# Designing a minibinder against a bacterial four helix bundle protein

The target was a four helix bundle protein from bacteria.

Target sequence: MDLTTAREIRAGIDATELDGLRRDLYRKALDYAHIRATWALFSIEERLEKDRGRTLAHNAFIDACNILSRNMAKAGEDNAWRALLTDERKTIGDFACWLHALVAIEMR

Starting binder sequence: MTFKKAMKFYESLSPEKREQVKELARRVRETGDLEEAFEGIRRLLEGEDVESKEELIYAIQILIVYLATQ

Folding the sequences together gives this model.
Amino acid sequence: MDLTTAREIRAGIDATELDGLRRDLYRKALDYAHIRATWALFSIEERLEKDRGRTLAHNAFIDACNILSRNMAKAGEDNAWRALLTDERKTIGDFACWLHALVAIEMR
Amino acid sequence: MTFKKAMKFYESLSPEKREQVKELARRVRETGDLEEAFEGIRRLLEGEDVESKEELIYAIQILIVYLATQ
Repeated sequence: MDLTTAREIRAGIDATELDGLRRDLYRKALDYAHIRATWALFSIEERLEKDRGRTLAHNAFIDACNILSRNMAKAGEDNAWRALLTDERKTIGDFACWLHALVAIEMR
Repeated sequence: MTFKKAMKFYESLSPEKREQVKELARRVRETGDLEEAFEGIRRLLEGEDVESKEELIYAIQILIVYLATQ
């Protein structure tokens, strides 16, 4: 996922007035991004032990994206950003990492 | 805090390793492949004598994304 696409998806998410769902999405992005950022440090045995947790974090993040998108539509908000975020594991994981890093840079 | 920690670490690297970080950022800007960059960070740190690789890899990840956004 390139930076321009990641920024466009984020701008669509940040436009929502559904503050609770936006905060939940960001929290799950942070959790999943942390696992992805540190994955390279784990041994084969550690990765086997942690694989369920990684899958749960992935699924929780994609669920939060779907929940926000559906509720934006119900509220009459533009949810076009969701179509840019395809359901491929690499794409979802890359976006979680982009979102976390962009927020961290802005909070400097 | 994390960004400031990343910048301090970057400034402490040898010129060769600083160029490796810039190359990772360039590739992220061109390909959007963050997972490839994370593997590059791991290799960069293999030659470093550091106390906490986990905390440092986070800091370097943020730095790489920052450099890619410039």

Nothing was tested in the laboratory, so all structures and effects on binding described here are computed predictions.

## The surfaces near target R108, W98 and H34

Trial 1 made the mutation F3Y in binder helix 1, and the design ranked lower than the start. Both rings lay against target R108, so the contacts did not show why the added hydroxyl was unfavorable.

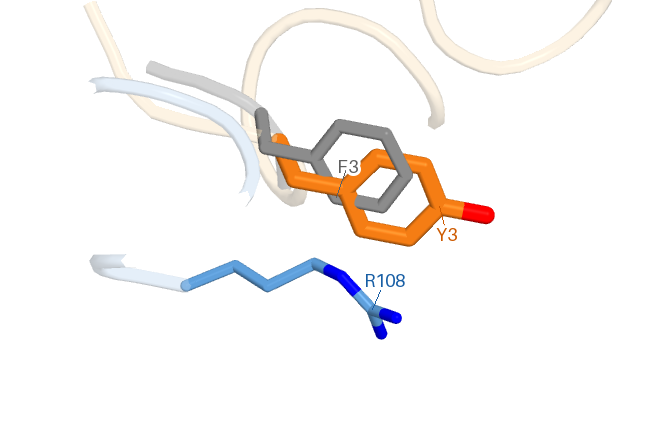
Binder F3Y beside target R108, with the old side chain in gray, the new one in orange and target residues in blue. These views use one predicted model apiece and draw its polar contacts as dashes; some don't hold up in repeat predictions, and the text doesn't count them.

Trial 2, L34K in helix 3, ranked far lower. The leucine had rested against target C97 and W98, whereas the lysine variant could not be placed reliably on the target. A charged amine probably suited this largely nonpolar patch poorly.

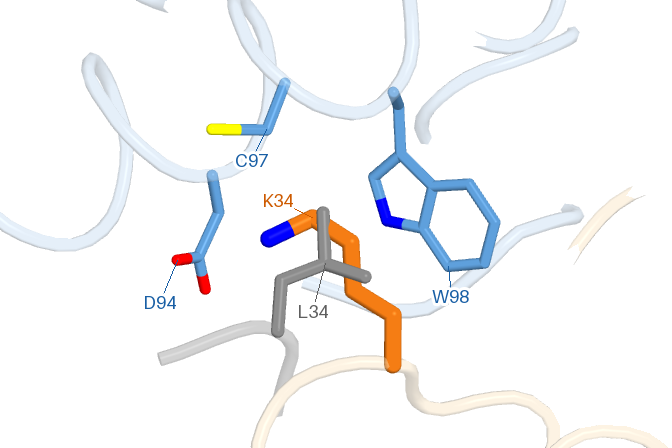
Binder L34K with target D94, C97 and W98.

With Y58E in helix 4, trial 3 ranked higher and became the best design so far. The tyrosine had leaned on target H34 and H100, and the glutamate instead formed a hydrogen bond to H34. That bond, or relief from a bulky ring, may have helped.

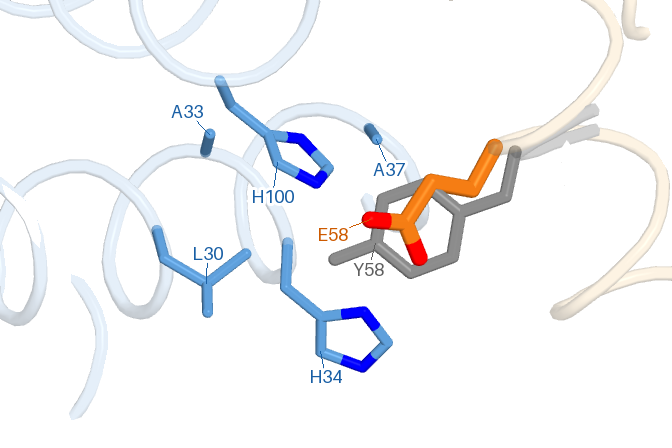
Binder Y58E with target H34, A37 and H100.

Trial 4 combined V28A, G32L, E35D and E58A and ranked far lower. The alanines gave up the contact of binder V28 with target W98 and the hydrogen bond to target H34. The shorter D35 kept a salt bridge to target R36 but lost those to R54 and K90. In the loop, L32 pressed against target M1 and D2, which glycine had only grazed. No single mutation could be blamed.

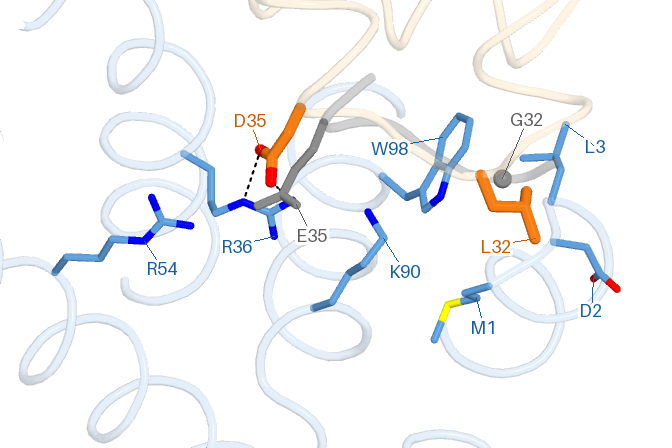
Binder E35D and G32L with target M1, D2, R36, R54 and K90.

## Along binder helices 3 and 4

R42E, in helix 3, ranked lower in trial 5. The arginine had lain against target A40, which the shorter glutamate scarcely reached. Binder E35 gained a backbone hydrogen bond with target D94, but binder F38 lost contact with target A37. In this setting, the mutation seemed to loosen the local fit.

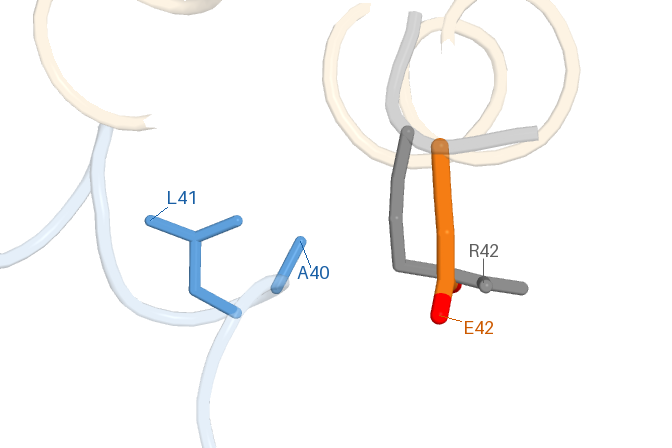
Binder R42E with target A40 and L41.

Trial 6 introduced F3I, K53R, E58L and V65I together and also ranked lower. Binder I3 only brushed target R108, while R53 preserved the contact with target L41. L58 met target A37 in place of the hydrogen bond to H34, and I65 kept target W98 and A101 but lost I105. Any of these changes could have contributed.

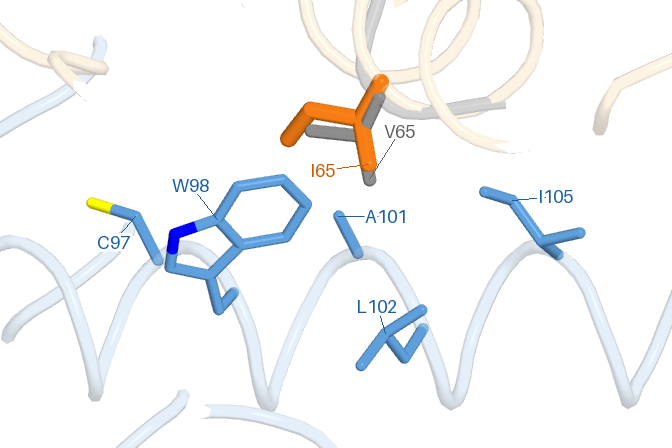
Binder V65I with target W98, A101 and I105.

In trial 7, Y66E in helix 4 ranked lower. The glutamate still touched target I105, as the tyrosine had, and added a salt bridge to R108. An exposed ion pair competes with water, and this one probably did not repay the loss of a broad aromatic surface.

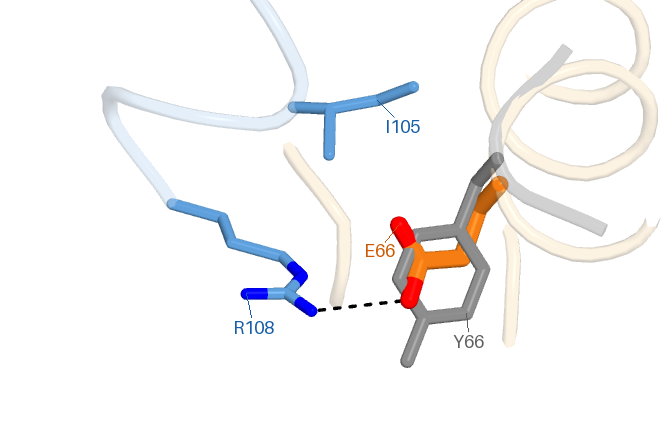
Binder Y66E with target I105 and R108.

The mutations F3L, L34I, E54D and I57R left trial 8 ranked far lower, with no dependable binding arrangement. Previously, binder F3 had met target R108, binder L34 had covered target D94, C97 and W98, and binder E54 and I57 had rested on target T38 and L41. With so many sites altered, the cause could not be isolated.

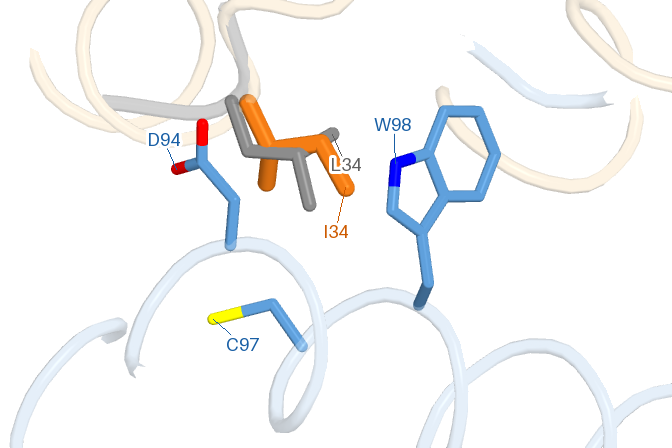
Binder L34I with target D94, C97 and W98.

Trial 9 placed T69K near the end of helix 4 and ranked lower. The lysine retained the threonine's contact with target L3 and also reached L102, but it brought a positive charge close to R7. Repulsion plausibly outweighed the added contact.

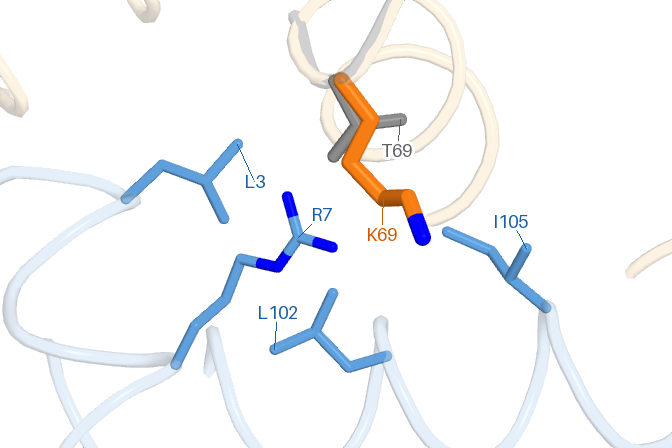
Binder T69K with target L3, R7 and L102.

## The charged surfaces near target K90 and R108

Trial 10, with L34M, E35K, F38L and K53E, ranked far lower. The binder shifted on the target. Its M34 kept target D94 and C97 but lost W98, and K35 merely grazed D94, without the former salt bridges. Binder L38 retained target A37 but lost R36 and C97, while E53 still met target L41.

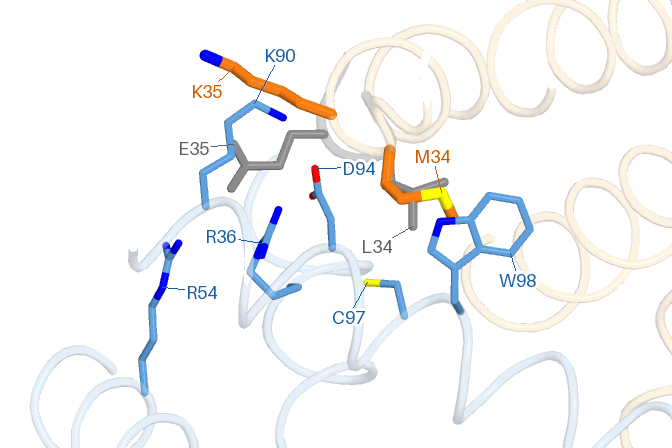
Binder E35K and L34M with target R36, R54, K90, D94, C97 and W98.

Trial 11 tested E35K alone, and it too ranked far lower. The glutamate in helix 3 had formed salt bridges with target R36, R54 and K90, and its replacement left the binder's position uncertain. Turning attraction into repulsion at this basic cluster was the likely cause, and may also have accounted for much of trial 10.

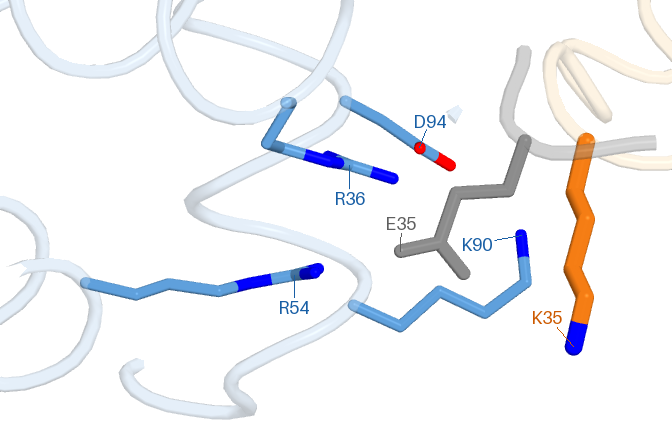
Binder E35K with target R36, R54, K90 and D94.

The loop mutation D33V ranked lower in trial 12. The aspartate had paired with target K90 while lying near the like charge of D94, and valine made no lasting target contact. The salt bridge was apparently worth more than the repulsion cost.

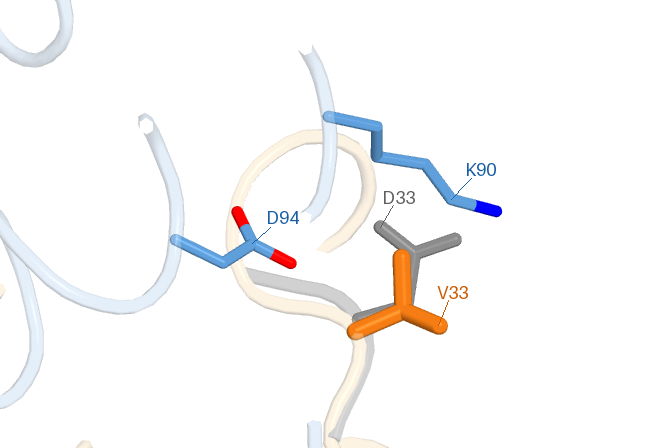
Binder D33V with target K90 and D94.

F3L on its own ranked far lower in trial 13. The leucine no longer held against target R108, and binder E35 also fitted less closely against target R36. An aromatic face can interact favorably with arginine, which may explain why tyrosine had been less costly here than leucine.

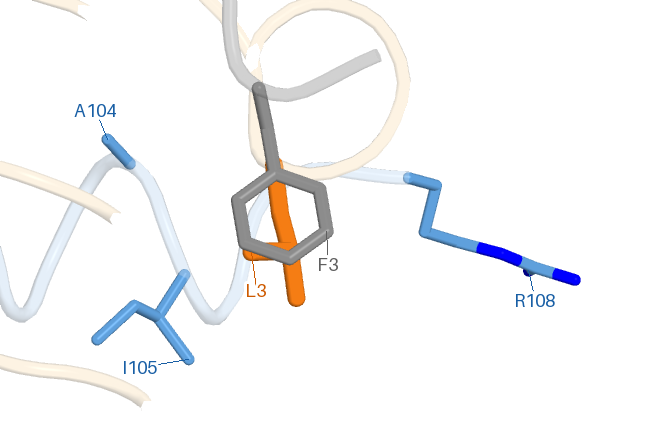
Binder F3L with target A104, I105 and R108.

## The target helix from H34 to L41

Trial 14 paired K22R with E58I, ranked higher and became the best design so far. Position 22, in binder helix 2, had no steady contact with the target before or after. Binder I58 exchanged the hydrogen bond to target H34 for close contact with H34 and T38. That fit was the likelier source of the gain, although the mutations were not separated.

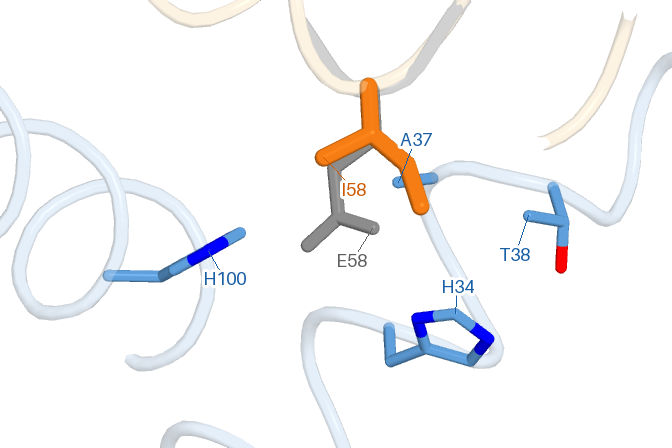
Binder E58I with target H34, A37, T38 and H100.

In trial 15, F38E in helix 3 ranked higher and was carried forward. The phenylalanine had touched target R36, A37 and C97. The glutamate gave up C97, kept the others and took over the salt bridge to R36 from binder E35. Binder G32 also gained a backbone hydrogen bond with target M1, and binder I62 reached target H100 and A101. An acid beside R36 appeared to let the wider interface settle.

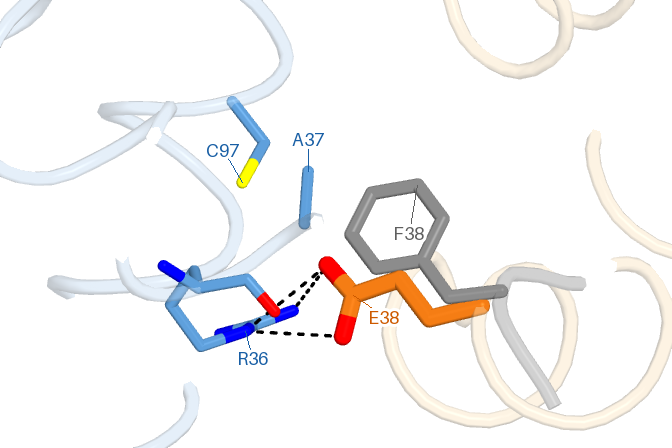
Binder F38E with target R36, A37 and C97.

A6G and I57V together ranked far lower in trial 16. No reliable complex emerged. Binder I57 had rested on target T38 and L41, whereas A6 had made no steady target contact. Glycine tends to destabilize helices, so A6G may have weakened helix 1, but it was not tested alone.

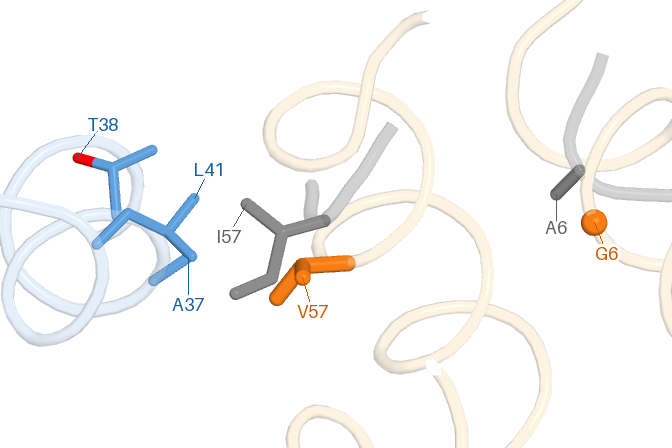
Binder I57V and A6G, with target A37, T38 and L41.

Trial 17 combined A37L, R42E, I57V and V65I and ranked higher, making it the best design so far. Binder position 37, in helix 3, remained without steady target contact. The other new side chains kept their predecessors' partners on the target: E42 met A40, V57 met T38 and L41, and I65 met W98, A101 and I105. These similar contacts did not explain the gain. R42E had ranked lower alone, so either its effect depended on context or the other mutations offset it. The tolerance of V57 added to the suspicion of A6G in trial 16.

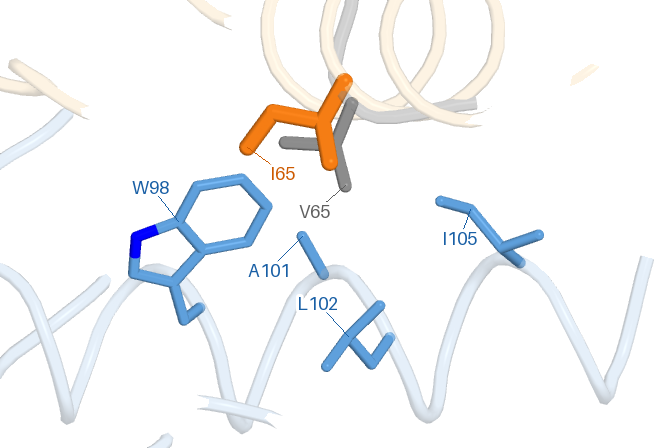
Binder V65I with target W98, A101, L102 and I105.

With E38D and V57N, trial 18 ranked far lower. The aspartate lost the salt bridge to target R36, probably because it was too short. The asparagine kept target L41 and formed a hydrogen bond to the backbone of target A37, but gave up T38. Binder E42 and I65 also lost target A40 and I105, respectively. Either mutation could have been responsible.

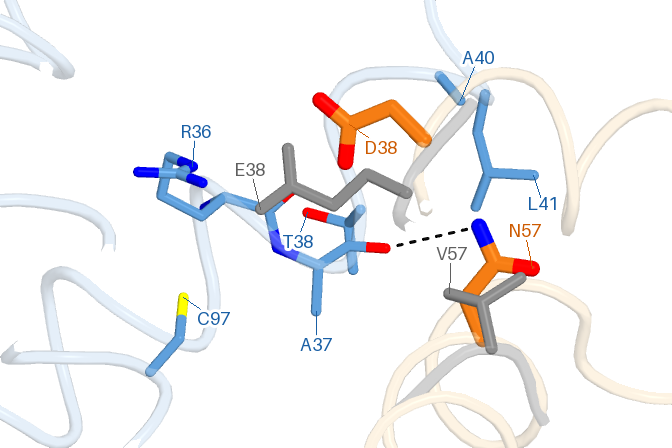
Binder V57N and E38D with target R36, A37, T38 and L41.

## The patch formed by target W98, A101 and I105

Trial 19, I65G in helix 4, ranked far lower. The isoleucine had covered target W98, A101 and I105, and without it the binder had no well-defined position. Glycine probably both emptied this hydrophobic site and weakened the helix.

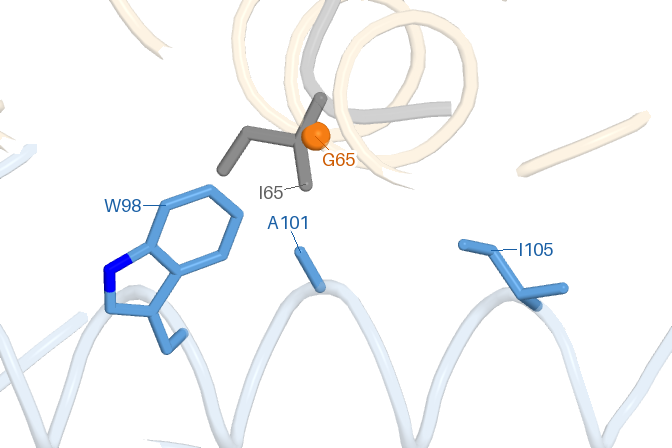
Binder I65G with target W98, A101 and I105.

## What the target wants from a binder

The best design overall came from trial 17. It ranked far higher than the start, had a confidently predicted interface, and carried K22R, A37L, F38E, R42E, I57V, Y58I and V65I.

Final binder sequence: MTFKKAMKFYESLSPEKREQVRELARRVRETGDLEELEEGIERLLEGEDVESKEELVIAIQILIIYLATQ

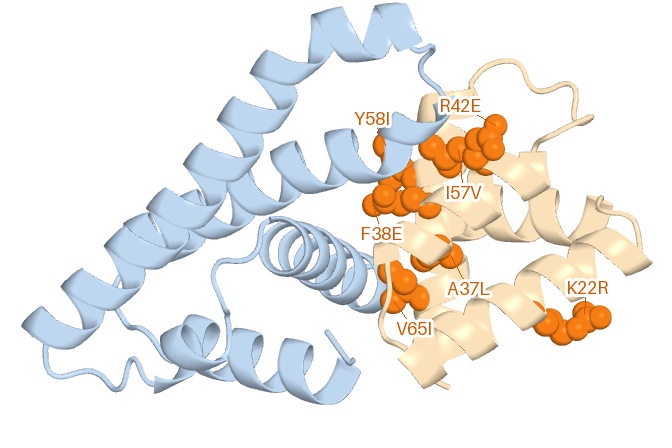
The final complex, with the target in pale blue, the binder in pale orange and side chains that differ from the start as orange spheres.

The predictions favored a nonpolar core, with binder L34 against target C97 and W98, and valine or isoleucine at binder position 65 against target W98, A101 and I105. Isoleucine or valine at binder position 57 suited target T38 and L41. At binder position 58, beside target H34, glutamate was preferred to tyrosine, and the best design used isoleucine.

Around that core, the predictions favored acids facing the target's basic residues: binder D33 and E35 near K90, and binder E38 beside R36. Near target R108, they favored aromatic rings, with phenylalanine at binder position 3 and tyrosine at 66.

They argued against lysine at binder positions 34, 35 and 69, glycine at 65 and, less certainly, shortening the acids at 35 and 38. Trading a ring for a salt bridge was favored at binder position 38 but not at 66, so the predicted value of a charge pair depended on its site and on what it replaced.